The target was a transcriptional accessory protein from the Bacteroidota/Chlorobiota group. Its binding site consisted of β-strands bearing several hydrophobic side chains, together with neighboring loops and a proline-containing stretch near the C-terminus.

Target sequence: MADQNNKGKQQGQINIELDENTAQGIYSNLAIINHSQSEFVVDFVSVMPGVPKSKVKSRIVLTPQHAKRFLKALHDNVSRFEKANGEIKDYKQPTLPINFGPTGEA

The starting binder, a 77-residue minibinder: GEVRVYAELVRVGPDRFLLELTIIDQQGNPEWVVLAPMSEEQIQQVYDLLIEMARGDEPRIRALRRSYRRVLARIRQ

Folding the sequences together gives this model.
């Protein structure tokens, strides 16, 4: 055990960065987004036919500042995609009620 | 306040739907549920997941169950 000092280098810092399971990625067809004053939370889920129980596959927690930067980066990437490939068909964006008051309306 | 669920459903194929959900908690804060197009079975799985995540939050469970009944009625019309 002469190389105990390299344990920090080998203990999975490199593997955690992009190990094989992570490099394969997660297919996601569902995202759940919420926030508090201190953080944004994005849960990514895969809902597959015939699989009896879906699970949150990844939960990402971002500061509000980082969430805002992420939003801009994603927007810019989608814009570049659309310039090259045409508009992504969006099947009528849901309209949220502007008044989120204490009313019981659903 | 109370928990509210807003659902928008668009049929994009025979058993293929685009469902968008927003859940408004008791403080009025929104939670956005963003989905790819899904089958009726997958939509059931989505609600099962959301209800499981809401364990212990009865107002939220009730709102989710009400939303599911309305979405099912629209799917099956």
């Amino acid at each position: 055990m002469a190389d105990q000092n390299n344990k920090g280098k080998q203990q999975g810092q490199i593997n955690i960065e992009l190990d094989e399971n992570t490099a394969q990625g997660i297919y996601s067809n569902l995202a759940i987004i919420n926030h508090s004053q201190s953080e944004f939370v994005v849960d990514f889920v895969s809902v597959m036919p015939g699989v009896p129980k879906s699970k949150v596959k990844s939960r990402i927690v971002l500061t509000p500042q980082h969430a805002k930067r992420f939003l801009k980066a994603l927007h810019d990437n989608v814009s570049r995609f659309e310039k090259a490939n045409g508009e992504i068909k969006d099947y009528k964006q849901p309209t949220l009620p502007i008044n989120f008051g204490p009313t019981g309306e659903a | 306040g109370e928990v509210r669920v807003y659902a928008e459903l668009v049929r994009v194929g025979p058993d293929r739907f685009l469902l968008e959900l927003t859940i408004i908690d008791q403080q009025g804060n929104p939670e956005w549920v963003v989905l790819a197009p899904m089958s009726e079975e997958q939509i059931q799985q989505v609600y099962d997941l959301l209800i499981e995540m809401a364990r212990g939050d009865e107002p939220r469970i009730r709102a989710l169950r009400r939303s599911y009944r309305r979405v099912l009625a629209r799917i099956r019309q």

At the outset, the binder's third strand paired with the target's backbone at A31 and I33. Its first helix lay against target residues L30, I32 and V45 and the loop from V47 to V51, while its first two strands met the target's C-terminal stretch. All structures and binding outcomes described here were computed, and none was measured. Each design made one replacement in the current lead, the best binder up to that point.

## Design 1: E41S

The replacement E41S, in the binder's first helix, was computed to be neutral. The glutamate had rested against target P49 and hydrogen-bonded to the backbone of G50, whereas the shorter serine made no lasting contact. Those interactions apparently contributed little, and the starting binder remained the current lead.

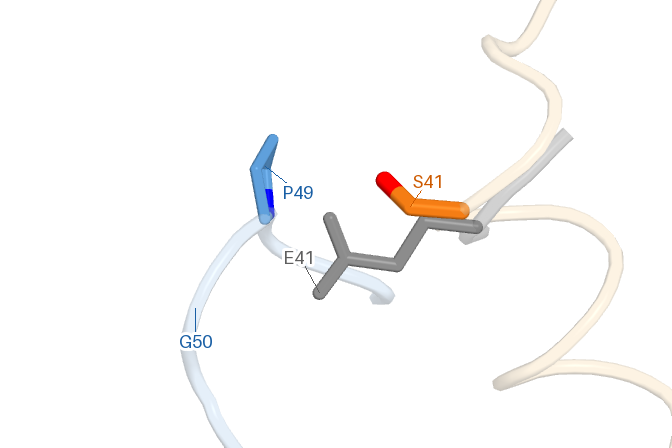
E41S beside target P49 and G50, with the old side chain in gray, the new one in orange and target residues in blue. These views use one predicted model apiece and draw its polar contacts as dashes; the text goes by what most predictions agree on, which may be fewer bonds.

## Design 2: R4M

In the first strand, R4M left the predicted stability of the complex about the same. Arginine had hydrogen-bonded to the target backbone at F100 and G101 and touched E105. Methionine, which has no side-chain hydrogen-bond donor, kept none of these contacts, suggesting that this link to the target's tail was dispensable. The replacement was not kept.

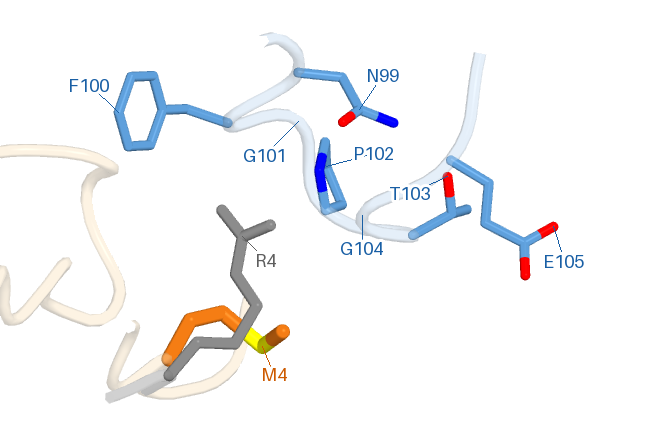
R4M with the target segment from N99 to E105.

## Design 3: E41Y

E41Y was predicted neither to stabilize nor to destabilize the complex, and was set aside. Tyrosine preserved the contact with target P49 but lost the hydrogen bond to G50. Elsewhere, binder R4 and I24 parted from target E105 and F100, respectively. Aromatic rings often sit well against proline, but this pairing brought no evident net benefit.

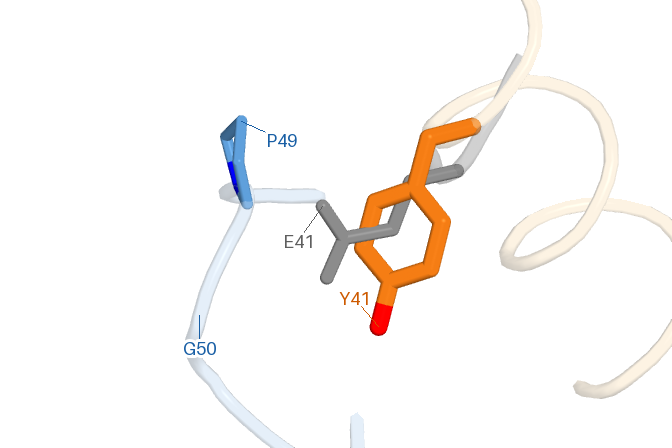
E41Y next to target P49 and G50.

## Design 4: E31M

The computed effect of E31M, in the third strand, was negligible. Glutamate had contacted target I32 and N34 and formed a hydrogen bond with N34. Methionine retained only the I32 contact, and binder R4 no longer lay against target E105. The hydrogen bond to N34 therefore seemed inessential, and the current lead stood.

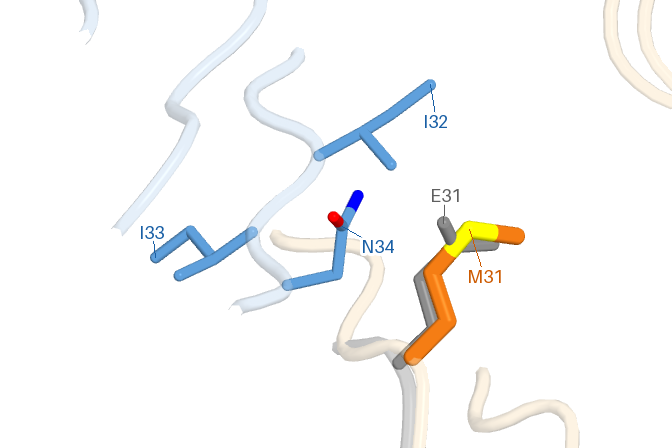
E31M alongside target I32, I33 and N34.

## Design 5: T22R

T22R, in the second strand, made no appreciable difference to predicted binding and was not retained. Threonine had only grazed target L96, and the long, charged arginine found no steady partner near this nonpolar stretch. The contacts of binder R4 with target E105 and binder I24 with target F100 also lapsed, again at no apparent cost.

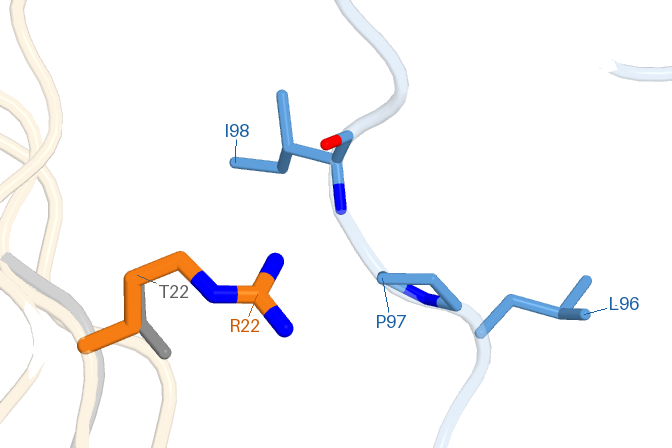
T22R near target L96, P97 and I98.

## Design 6: E41L

With E41L, the complex was predicted to be about as stable as before. Leucine touched target P49 but could not replace the hydrogen bond to G50, and binder R4 and I24 again lost their packing against target E105 and F100. Small polar, aromatic and aliphatic side chains had now all matched glutamate, implying a tolerant position. E41 stayed in the current lead.

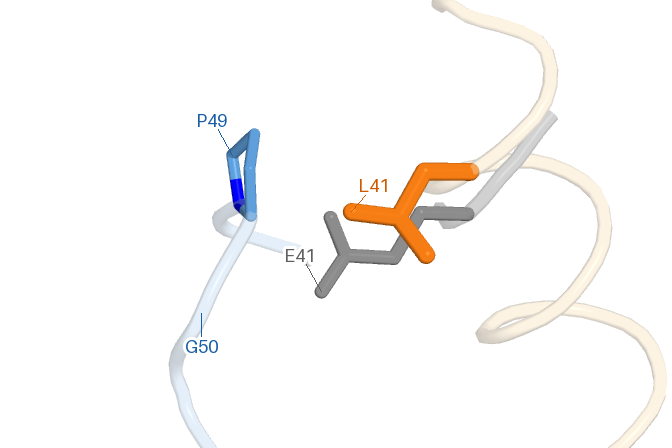
E41L with target P49 and G50.

## Design 7: V34I

The third-strand replacement V34I was computed to be neutral. Isoleucine maintained the main-chain hydrogen bond with target A31 and also reached I33, while binder Y6 gained a contact with target L96. Both valine and isoleucine are β-branched and suit a strand, which may explain their equivalence. The additional contacts brought no predicted advantage, so valine was retained.

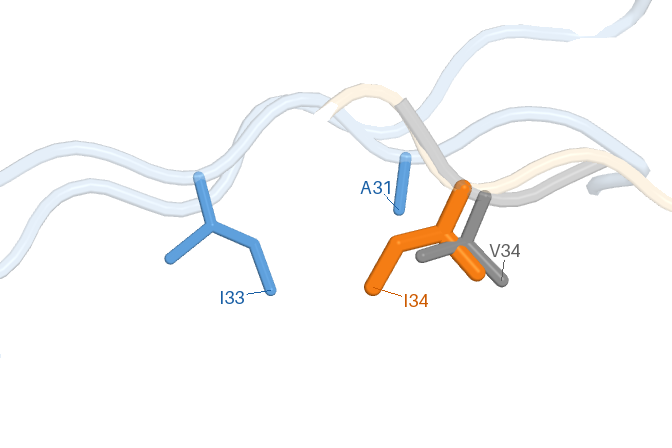
V34I beside target A31 and I33.

## Design 8: Q42D

Q42D, in the first helix, was predicted to destabilize the complex and was rejected. Glutamine had hydrogen-bonded to the backbone of target V47 while lying against V47 and P49. The variant could not be placed reliably on the target, so its contacts were unknown. Aspartate is shorter, negatively charged and lacks the amide donor, and it plausibly could not reproduce glutamine's fit to this loop.

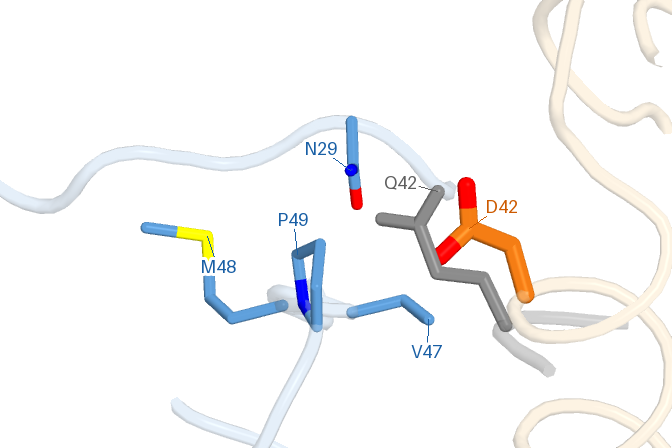
Q42D with target N29, V47, M48 and P49.

## Design 9: E31T

E31T was computed to be favorable, and this design became the current lead. Threonine still touched target N34 but gave up the hydrogen bond to it and the contact with I32. The binder also shifted on the target, with binder R4, E8 and I24 losing their packing against target E105, P94 and F100, respectively.

These losses did not explain the gain. Since methionine had been neutral here, removing the charge was probably not sufficient. Threonine's preference for β-structure may have helped the pairing strand, or the new placement may have fitted better.

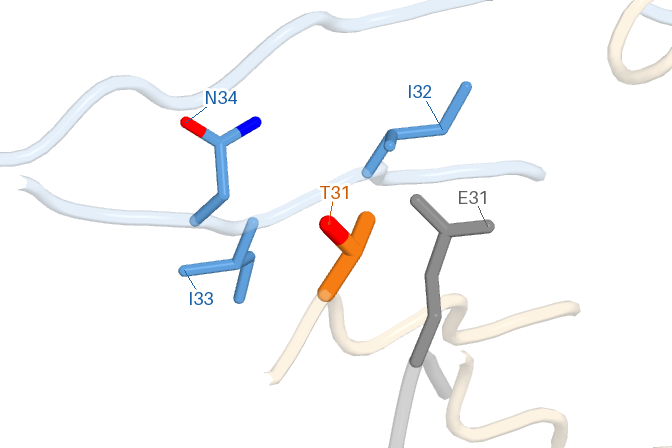
E31T next to target I32, I33 and N34.

## Design 10: W32N

At the next position along the strand, W32N was predicted to stabilize the complex, and it was carried forward with E31T. In the shifted binder, tryptophan's only steady interaction with the target had been a main-chain hydrogen bond to I33, which asparagine preserved. The contacts thus offered no explanation. One possibility was that a large ring with no steady target partner suited this position less well than a small polar group.

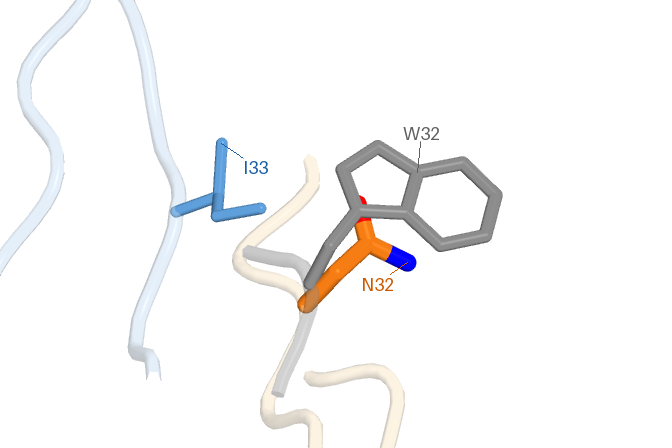
W32N beside target I33.

## Design 11: E20T

Predicted binding was essentially unchanged by E20T, in the second strand. In the current lead, the glutamate lay against target K92 and formed a salt bridge with it, whereas threonine scarcely reached the lysine. Surface salt bridges often yield little because both charges must shed water to pair, and that may have applied here. The replacement was not adopted.

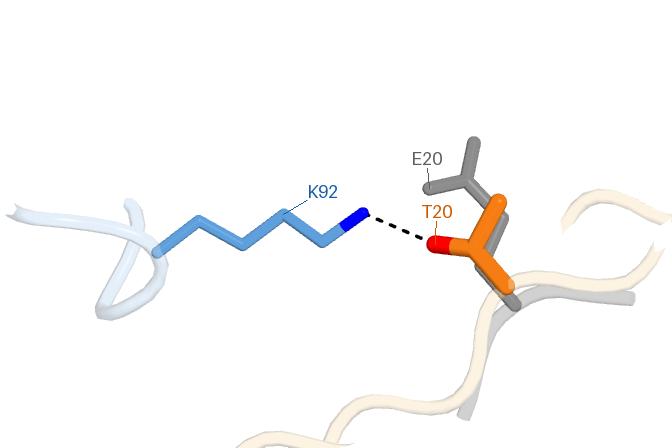
E20T near target K92.

## Design 12: Q42W

Q42W was computed to be strongly unfavorable and was discarded. Tryptophan spread over target V47, M48 and P49 but lost the hydrogen bond to the V47 backbone. A new contact between binder P37 and target Y91, and a salt bridge between binder E52 and target K53, did not compensate. Taken with Q42D, the result suggested that this loop called for glutamine's particular reach and hydrogen bonding, for which more surface was no substitute.

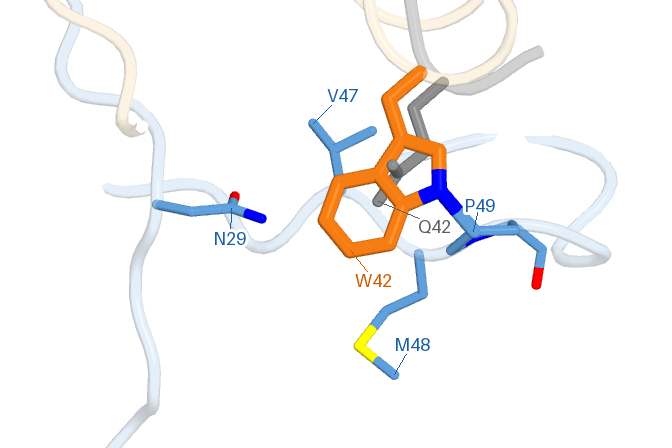
Q42W alongside target N29, V47, M48 and P49.

## Design 13: P37F

In the loop joining the third strand to the first helix, P37F was predicted to destabilize the complex severely. Proline had only brushed target Y91. Phenylalanine made fuller contact with it, as did binder V10, but the binder moved and its E20 no longer packed against target K92. Proline restricts the backbone and may have held strand and helix in a suitable arrangement, or the bulky ring may have forced the shift. The current lead kept P37.

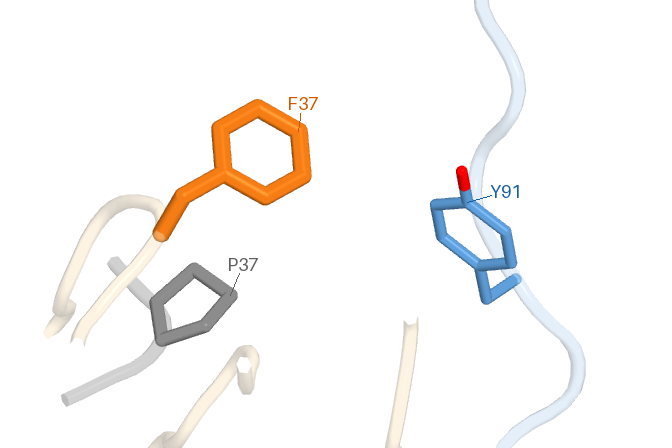
P37F next to target Y91.

## Design 14: L50R

The first-helix replacement L50R was computed to be highly unfavorable and was rejected. Leucine had made a hydrophobic contact with target I32. No dependable model of the variant complex emerged, so the arginine's contacts could not be assigned. A likely cause was the cost of placing a charge against a nonpolar surface, although disturbance of the binder's own fold was also possible.

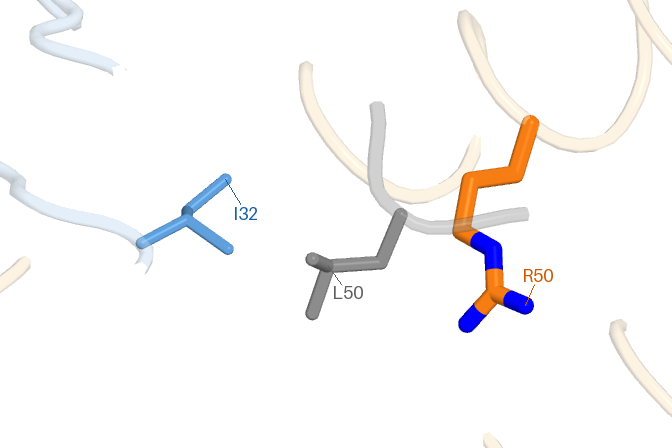
L50R near target I32, with the variant superimposed on the earlier design's pose.

## Design 15: L35S

L35S, in the third strand, was predicted to stabilize the complex greatly, and it joined E31T and W32N in the current lead. Leucine had rested on target L30, whereas serine only skimmed N29 and L30. Binder E20 lost both its packing and its salt bridge with target K92, and binder M53 lost contact with target V56.

The contacts alone did not account for so large a gain. Leucine may have crowded the region where the binder's strand and helix converged on target L30, so that a smaller residue let them settle more comfortably.

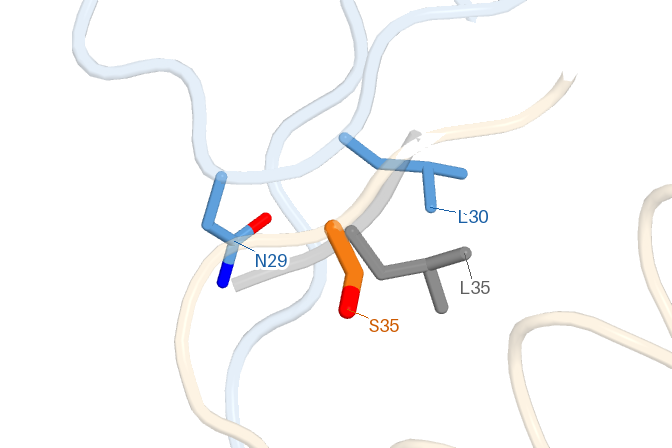
L35S beside target N29 and L30.

## Design 16: A36D

The loop replacement A36D had no appreciable computed effect. Like alanine, aspartate touched target N29 and shared a main-chain hydrogen bond with it. Binder S35, P37 and M53 gained contacts with target L30, Y91 and V56, respectively, while binder L18 lost its contact with Y91. The position probably acted mainly through its backbone, and alanine was kept.

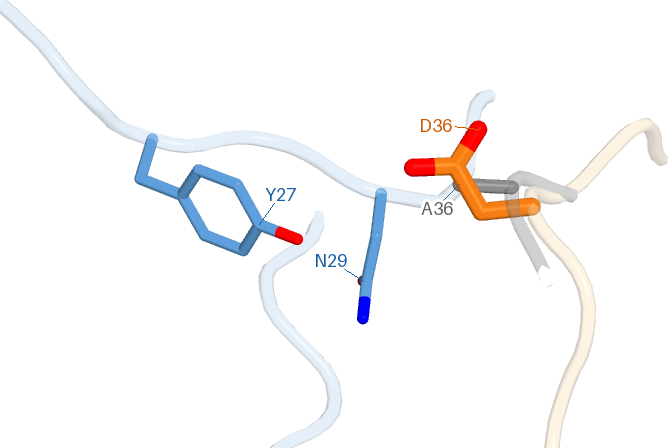
A36D with target Y27 and N29.

## Design 17: R74V

In the second helix, R74V was computed to be neutral. Arginine had made only glancing contact with target L96, whereas valine nestled against I98 and F100. Binder R4 and R70 also gained contacts with target P102 and F100, respectively. Although valine matched its nonpolar partners chemically, extra packing on the target's tail seemed to count for little, and the current lead was unchanged.

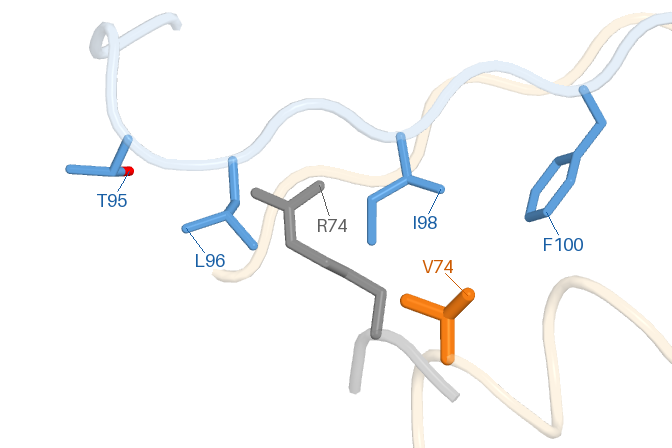
R74V near target T95, L96, I98 and F100.

## The final design

The best binder overall was design 15, which carried E31T, W32N and L35S. Its interface was modelled with confidence, and the complex was predicted to be far more stable than that of the starting binder.

Final sequence: GEVRVYAELVRVGPDRFLLELTIIDQQGNPTNVVSAPMSEEQIQQVYDLLIEMARGDEPRIRALRRSYRRVLARIRQ

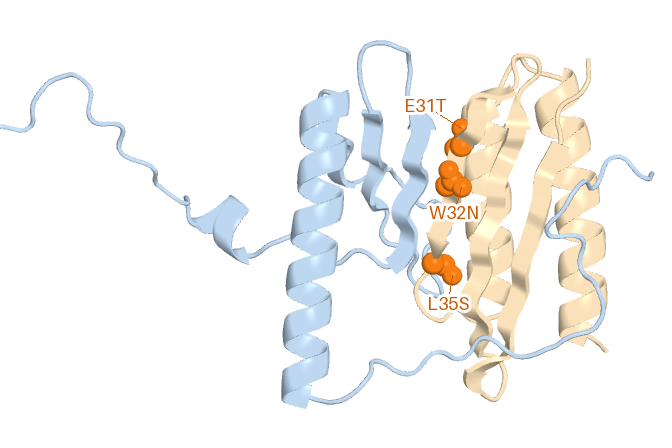
The whole final complex, with the target in pale blue, the binder in pale orange and the side chains that differ from the start as orange spheres.

## What the target wanted from a binder

The predictions favored an interface built on backbone pairing, with binder residues 32, 34 and 36 hydrogen-bonded to target I33, A31 and N29. Beside this pairing, the hydrophobic binder residues V33, M38, V46, L49 and M53 covered target L30, I32, V45 and V47, while binder Q42 and Q45 hydrogen-bonded to the backbone of the target's V47 to V51 loop. Of these hydrophobic residues and glutamines, only Q42 was varied, so the roles of the others were inferred from the structure.

Along the binder's pairing strand, the predictions favored compact polar side chains in place of larger ones: threonine at 31, asparagine at 32 and especially serine at 35. Valine and isoleucine served equally at 34. They also favored keeping proline at 37, glutamine at 42 and the nonpolar leucine at 50. The choices to avoid were a bulky aromatic at 37 or 42, a short acid at 42 and a positive charge at 50.

Binder positions 4, 20, 22, 36, 41 and 74 tolerated the replacements tried, and contacts with the target's C-terminal stretch often came and went with little computed effect. Overall, the predictions favored a lean pairing strand and an undisturbed fit of the first helix over the mere addition of contacts.